The target is the ribosomal silencing factor RsfS from Bacteroidales.

Target sequence: MVVKKIENKLSQIMVEIAIKGMQDKKAKDITTIDLRNVEGSLFDYYVICTGNSPSHVDTISEAVDLEIKKSTGINPKKVEGLQNCQWVLLDYFDVIVHVMLEETRDFYKIEQMWKDAPQKHLENIE

Starting minibinder: DKKEEFYKHLKEDYDNFGLDKVENPEKILEELVEIVKKAKNRKEREKGVKEVAKKYKLSRSQVAIFMVFAFAIHQNKDIFKVDKEEILDYLAKQ

In silico complex, binder last:
């Protein structure tokens, strides 16, 4: 009884590509949240990382966008927060990417709202 | 004092994401806060959020952002002491 794992393969690939873009630009505290363990969830994954300044947040966000575009041809449905780059959200339909300043991330605690979902906390690069 | 700082930070981000320009944003947020408060588990919360998103025809990015705000309001009980109406009024009156 394989429950539609094949239908989720694009989301998983997009998560890995987002991580690559984040790591290439030295994003910190990269965390993935697998939301698929509840039937009918609106999203498959969150991917969250930290930038150390608004310009770094902008740079990481651009790298994620470019890597996903280059690898899949997919553009985000919407990008929010580019005005001040304290918190950028890239909407890839089933995958939501959050690129945040540390203080904004600490303020909202997005991981806590999903504490019952599987999470992976990646080691920082360098 | 710290309560006012929290409200100002929340309001700044709320306006920056254009949530003040969504139709009936205070009602959307109020309903989401109630779901976060009352849901007994994640499955129940996800179902409630999905219904709100459908009712108000929210985009996926709007749902994701509104949920973060609803959660932040609910989780900061020590600062707000269950004064969600005060926060909602603050968000609405600017």

The structures and binding effects that follow may be plausible, but all are computed predictions rather than measurements.

## Mutant 1

With Arg60→Phe, Val63→Tyr and Phe71→Ile, the design looks like a much worse binder than its parent, the starting sequence, in the model. Arg60, on helix 4, hydrogen-bonds to the backbone of the target's Leu42 and Phe93 and pairs with Asp94. Phenylalanine offers only nonpolar contact, which may be costly. Tyr63 adds packing against the target's Leu42 and Phe43, while Ile71 loses its Gln112.

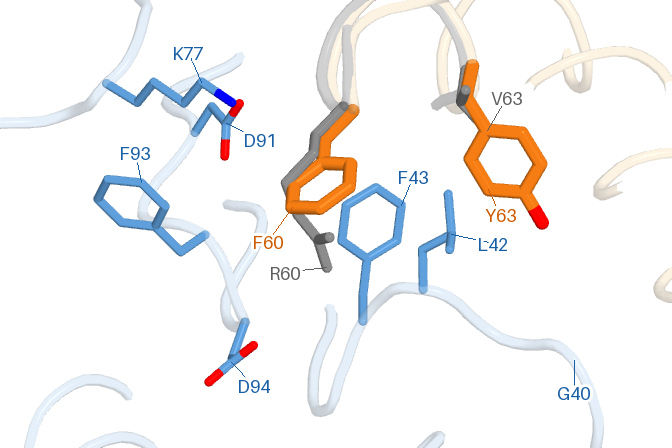
Arg60→Phe and Val63→Tyr near target Leu42, Phe43, Phe93 and Asp94, with old side chains gray, new ones orange and target residues blue. The close-ups each come from a single predicted structure, whose polar contacts are dashed; the description keeps to bonds found in a majority of the models.

## Mutant 2

Under Phe17→Leu, Arg60→Lys and Phe71→Met, interaction with the target is predicted to be strongly disfavoured. Lys60 keeps the salt bridge to the target's Asp94 but misses the Phe93 backbone. Leu17 loses target Gly81 and Met71 loses Gln112, so the flat rings may cover this surface better than aliphatic chains do.

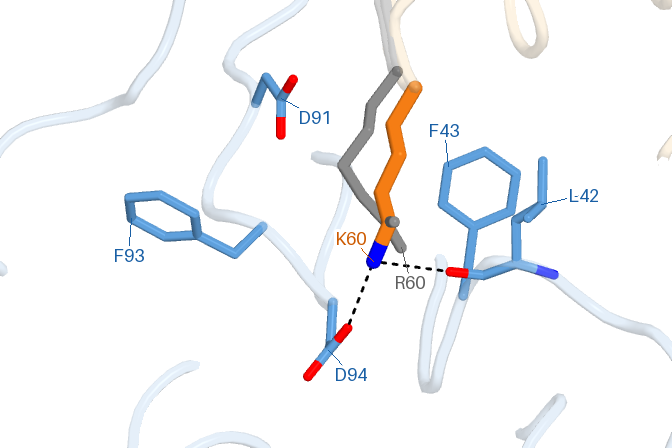
Arg60→Lys beside target Leu42, Phe93 and Asp94.

## Mutant 3

Arg45→Val, Arg60→Asn and Met67→Arg seem to leave predicted affinity about intact. Val45 gives up a hydrogen bond to the target's Met113 backbone, Asn60 retains only Phe43, and Arg67 lies against Met113 and Trp114 as methionine did. The binder's Arg42 shifts to bond with target Met113 and Asp116, perhaps compensating.

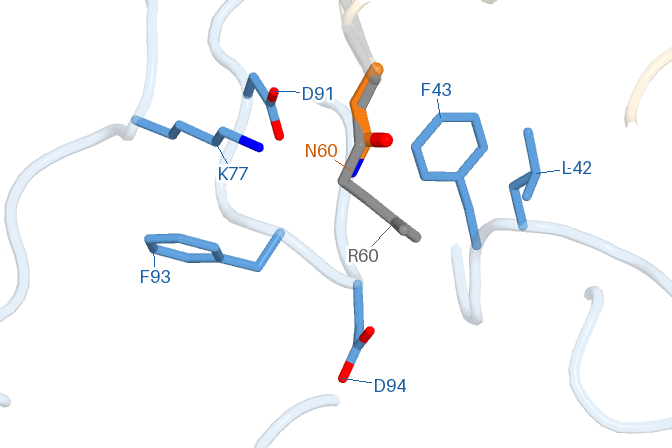
Arg60→Asn near target Phe43, Phe93 and Asp94.

## Mutant 4

Per the model, Arg42→Met, Arg60→Phe and Val68→Phe probably lower affinity sharply. Met42, on helix 3, cannot make arginine's hydrogen bonds to the target's Leu35 and Asn37, and Phe60 again forfeits its polar links. Phe68 reaches further, to target Tyr46 and His98, but may be too bulky, since the binder's Leu10 comes away from target Tyr108.

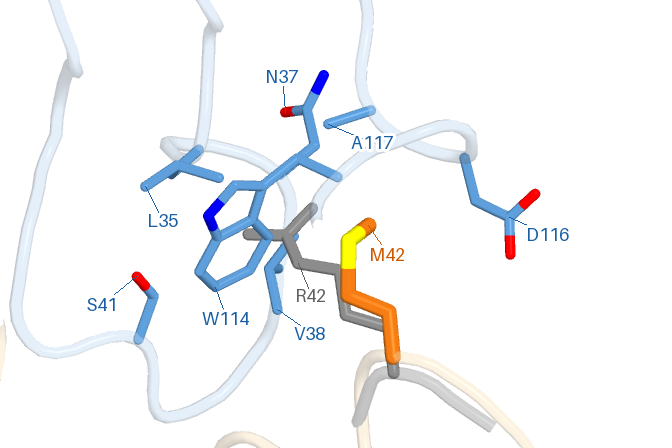
Arg42→Met among target Leu35, Asn37, Val38 and Trp114.

## Mutant 5

The Arg42→Ser, Arg60→Lys and Val68→Ala mutant looks like a better binder in the prediction, and it becomes the parent. Ser42 trades arginine's contacts for hydrogen bonds to the target's Asp116, using both hydroxyl and backbone. Lys60 this time preserves the bonds to target Leu42, Phe93 and Asp94. Ala68 touches less than valine but still meets target Trp87, and the binder's Lys43 pairs with target Glu39. No single swap can take the credit.

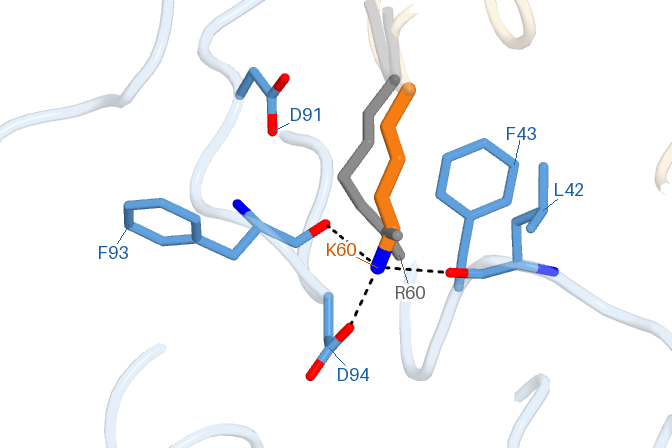
Arg60→Lys with target Leu42, Phe43, Phe93 and Asp94.

## Mutant 6

With Asn16→Thr, Lys60→Phe and Ala68→Pro, binding is expected to be heavily disfavoured. The model cannot place this binder reliably, so there are no new contacts to read. Proline may distort helix 4, and phenylalanine cannot replace lysine's bonds to the target's backbone and Asp94.

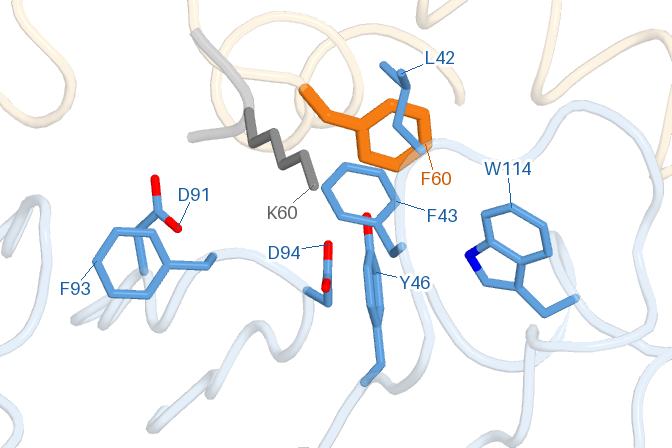
Lys60→Phe, laid onto the parent's pose, near target Phe43, Phe93 and Asp94.

## Mutant 7

Leu10→His, Lys43→Val and Glu46→Gln seem to diminish modelled affinity. His10, on helix 1, keeps the target's Phe107 but loses Tyr108, and Gln46 loses its Ser41. Val43 drops the salt bridge to target Glu39, though the binder's Lys47 takes it over, making thinner packing the likelier cause.

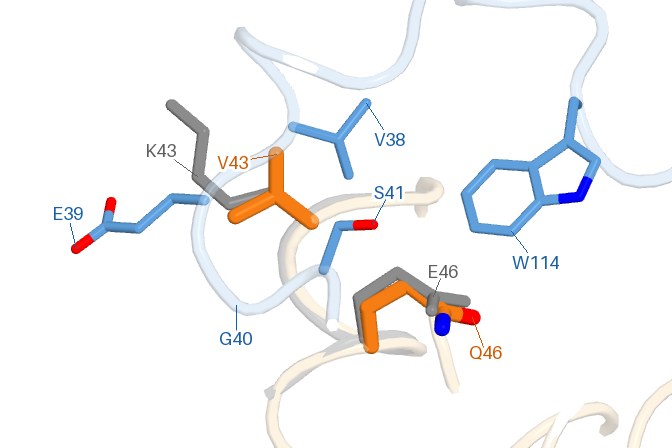
Glu46→Gln and Lys43→Val near target Val38, Glu39, Ser41 and Trp114.

## Mutant 8

By the model, His9→Asn, Asn16→Val and Lys43→Arg probably do not alter affinity much. Asn9 still touches the target's Phe107, and Val16 rests against Asn84 without the former hydrogen bond. Arg43 exchanges the Glu39 salt bridge for a bond to the target's Asn37 backbone, plausibly an even trade.

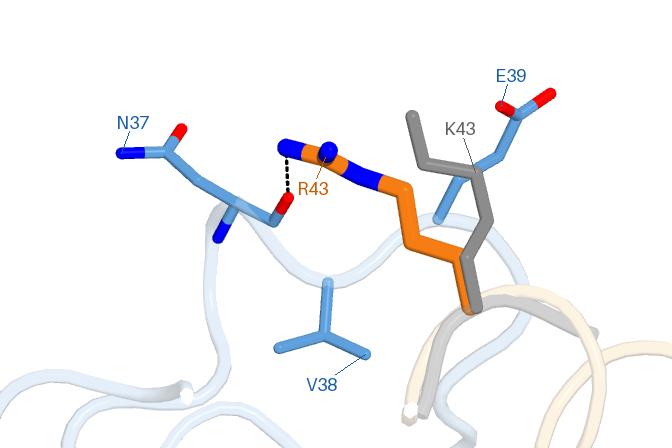
Lys43→Arg beside target Asn37, Val38 and Glu39.

## Mutant 9

The Glu46→Ala, Ile65→Tyr and Phe69→Ile mutant is predicted to bind worse than the parent. Ala46 keeps the target's Ser41 and Trp114 but loses Val38, and Ile69 only grazes Tyr108. Tyr65 adds target Trp87, yet its bulk may be awkward, as the binder's Ser61 loses target Asp91.

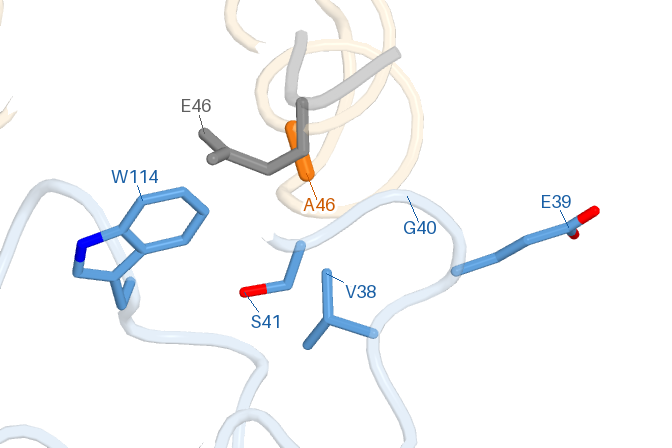
Glu46→Ala near target Val38, Ser41 and Trp114.

## Mutant 10

Under His9→Lys, Glu26→Gln and Glu46→Ala, the computed interaction is favoured, and this mutant becomes the parent. Lys9 keeps the target's Phe107 and is long enough to hydrogen-bond to Gln86 and Thr104, an attractive but unproven explanation. Gln26, on helix 2, makes no lasting contact. Ala46 behaves as in mutant 9, suggesting that the trouble there came from position 65 or 69.

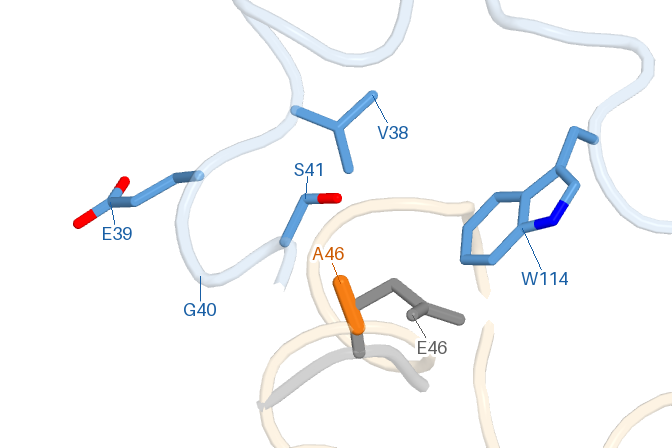
Glu46→Ala facing target Gly40, Ser41 and Trp114.

## Mutant 11

Glu34→Asp, Lys43→Ser and Arg45→Phe appear to leave affinity roughly intact in the model, so the parent stays. Position 34 is off the interface. Ser43 replaces the salt bridge to the target's Glu39 with a bond to its backbone, while Phe45 trades a bond to the Met113 backbone for packing against Met113 and Trp114. Both sites seem to accept different chemistries.

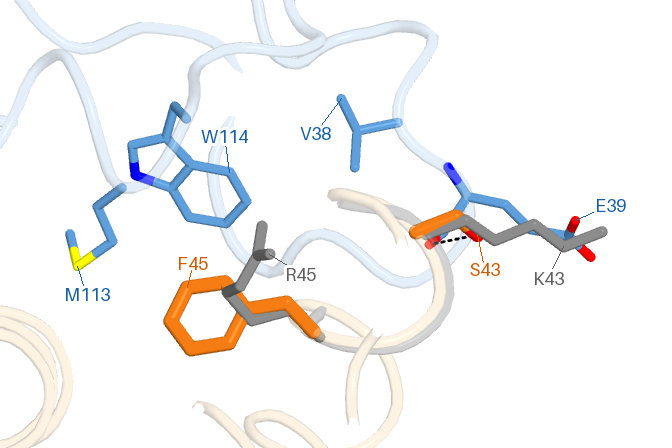
Arg45→Phe and Lys43→Ser with target Glu39, Met113 and Trp114.

## Mutant 12

Phe17→Tyr, Ser42→Val and Ala68→Glu probably lower affinity, according to the model. Tyr17 adds hydrogen bonds to the target's Asn84 and Trp87 backbone, but Val42 loses those to Asp116. Glu68 puts a carboxylate among target Trp87, Tyr108 and Ile110, where shedding its water is likely expensive.

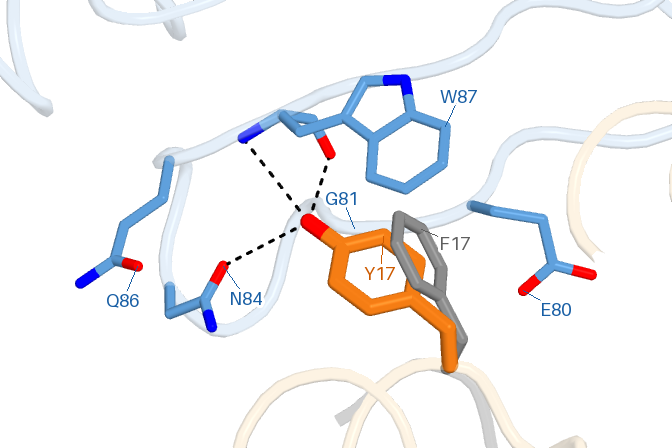
Phe17→Tyr near target Glu80, Asn84 and Trp87.

## Mutant 13

Carrying Lys60→Ile, Phe69→Asn and Phe71→Arg, the design looks like a weaker binder in the prediction. Ile60 touches the target's Phe43, Asp91 and Ile96 but abandons the hydrogen bonds and salt bridge. Asn69 scarcely reaches target Tyr108, and Arg71's new bond to that residue's backbone apparently cannot compensate.

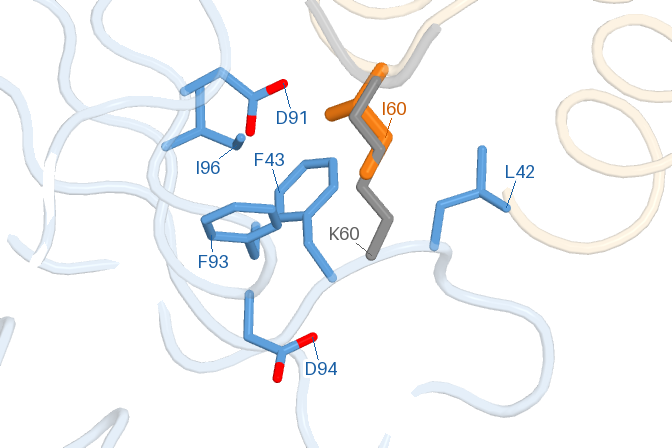
Lys60→Ile among target Phe43, Asp91, Asp94 and Ile96.

## Mutant 14

With Lys43→Leu, Phe69→Val and Phe71→Asp, the interaction is expected to be essentially unaffected. Leu43 loses the salt bridge to the target's Glu39, Val69 only brushes Tyr108, and Asp71 keeps just Met113. The contacts do not explain this tolerance, but it argues against blaming earlier losses simply on removing either ring.

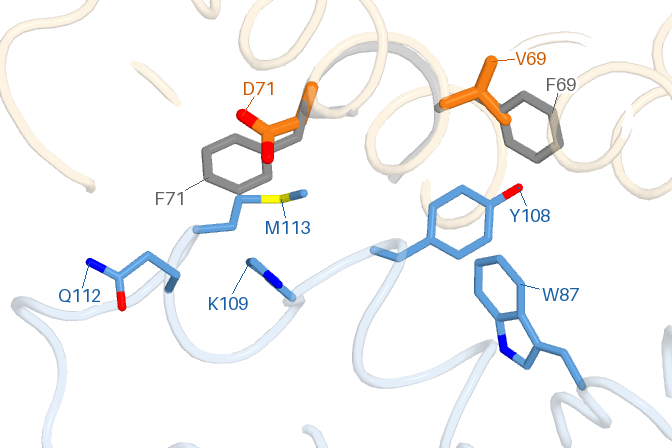
Phe71→Asp and Phe69→Val near target Tyr108, Gln112 and Met113.

## Mutant 15

Lys43→Arg, Ser61→Arg and Ala72→Pro seem to reduce predicted affinity. Arg43 keeps the pairing with the target's Glu39, and Arg61 gains salt bridges to Glu80 and Asp91, but neighbouring Lys60 loses target Phe93. Pro72 meets target Phe107 and Tyr108, yet lacks an amide hydrogen and may strain helix 4.

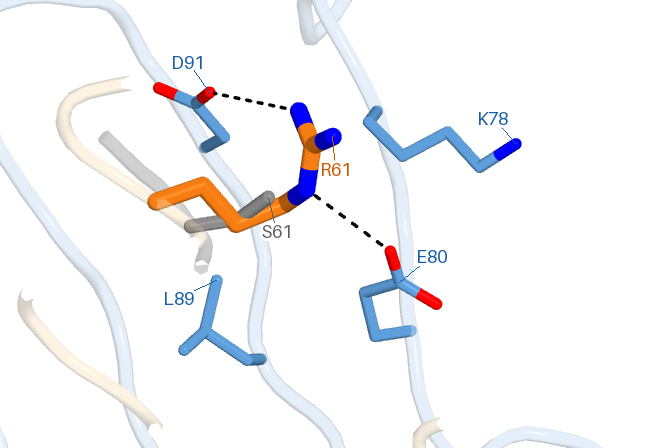
Ser61→Arg with target Lys78, Glu80, Leu89 and Asp91.

## Mutant 16

The model suggests that Phe17→His, Lys43→Glu and Ala46→Phe lower affinity. His17 keeps the ring contacts and bonds to the target's Trp87 backbone. Glu43 sits close to target Glu39, where repulsion is likely. Phe46 spreads across the target's Val38 to Phe43 loop, though that extra contact may amount to crowding.

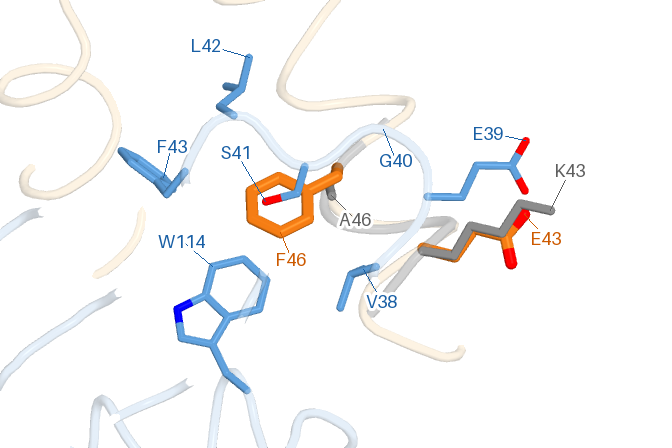
Ala46→Phe and Lys43→Glu near target Val38, Glu39, Leu42 and Trp114.

## Mutant 17

The Asn16→Glu, Arg45→Tyr and Ala72→Gly mutant looks like a poorer binder by computation. Glu16 adds bonds to the backbone of the target's Gln83 and Asn84, and Tyr45 lies against Met113 and Trp114 much as phenylalanine did. Glycine is the likelier liability: it tends to loosen helices, hardly touches target Tyr108, and the binder's Ala68 loses that ring too.

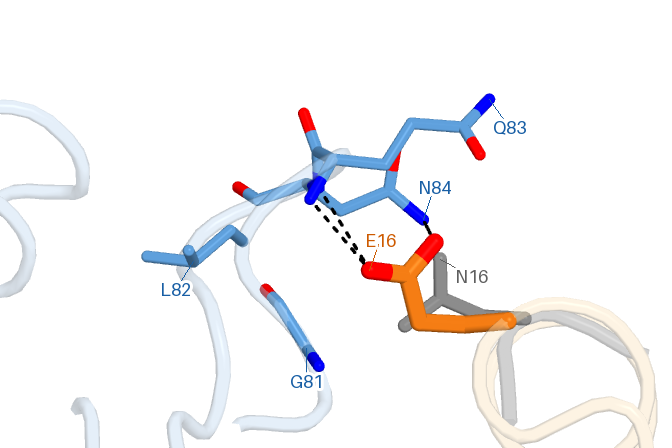
Asn16→Glu beside target Gly81, Gln83 and Asn84.

## Mutant 18

Under Phe6→Asn, Leu10→Asp and Ile65→Leu, binding is predicted to be severely disfavoured. Leu65 keeps the target's Glu80 and Leu89 and adds Trp87, but Asn6 and Asp10 let go of the Phe107 and Tyr108 patch. The pose shifts and the binder's Lys9 loses its hydrogen bonds, suggesting that helix 1 depends on this hydrophobic footing.

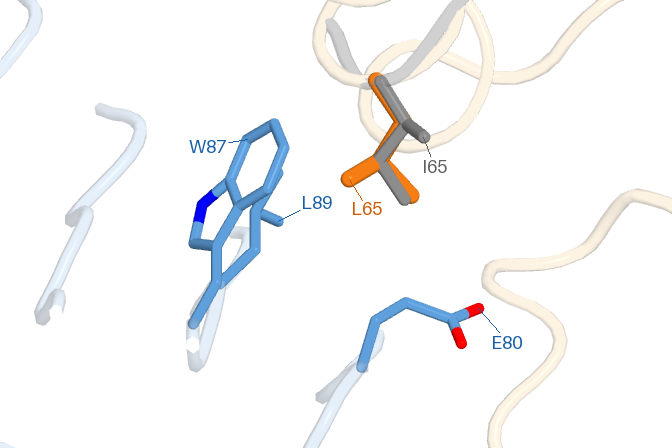
Ile65→Leu with target Glu80, Trp87 and Leu89.

## Mutant 19

Lys9→His, Phe17→Leu and Phe71→Tyr seem to diminish computed affinity. His9 touches the target's Glu103 and Phe107 but loses the bonds to Gln86 and Thr104. Leu17 again misses target Gly81, and Tyr71 loses Lys109. The result fits a useful role for Lys9, without isolating it.

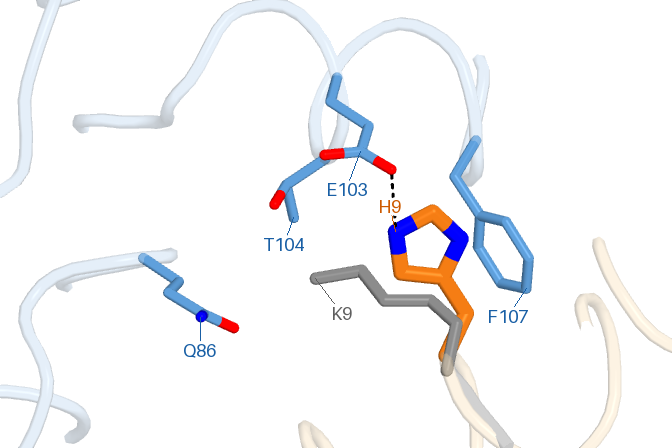
Lys9→His near target Gln86, Glu103, Thr104 and Phe107.

## What the target wants

The best predicted binder is mutant 10, which differs from the start by His9→Lys, Glu26→Gln, Arg42→Ser, Glu46→Ala, Arg60→Lys and Val68→Ala.

Final sequence: DKKEEFYKKLKEDYDNFGLDKVENPQKILEELVEIVKKAKNSKERAKGVKEVAKKYKLSKSQVAIFMAFAFAIHQNKDIFKVDKEEILDYLAKQ

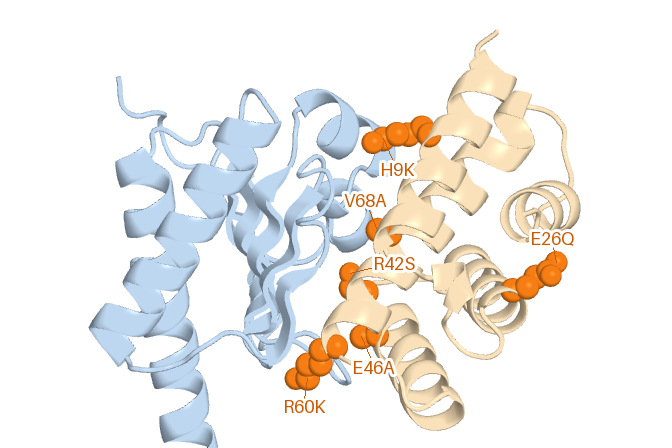
The final complex, with the target pale blue, the binder pale orange and the changed side chains as orange spheres.

Every mutant combines swaps, so these preferences are inferences. On helix 1, the predictions favour hydrophobic Phe6 and Leu10 against the target's Phe107 and Tyr108, Phe17 over its Glu80, Gly81 and Trp87, and a long donor, Lys9, reaching its Gln86 and Thr104. On helix 3, they favour small residues: Ser42 bonding to target Asp116, and Ala46 against target Ser41 and Trp114.

On helix 4, they favour lysine at 60 to engage the target's backbone and Asp94, although asparagine is tolerated in one combination. Ile65 suits target Glu80 and Leu89, and alanines at 68 and 72 suit its Trp87 and Tyr108. Binder positions 43, 45, 69 and 71 are more forgiving.

The predictions weigh against hydrophobic residues at 60, polar ones at 6 and 10, bulk or charge at 68, an acid facing target Glu39, and proline or glycine in helix 4.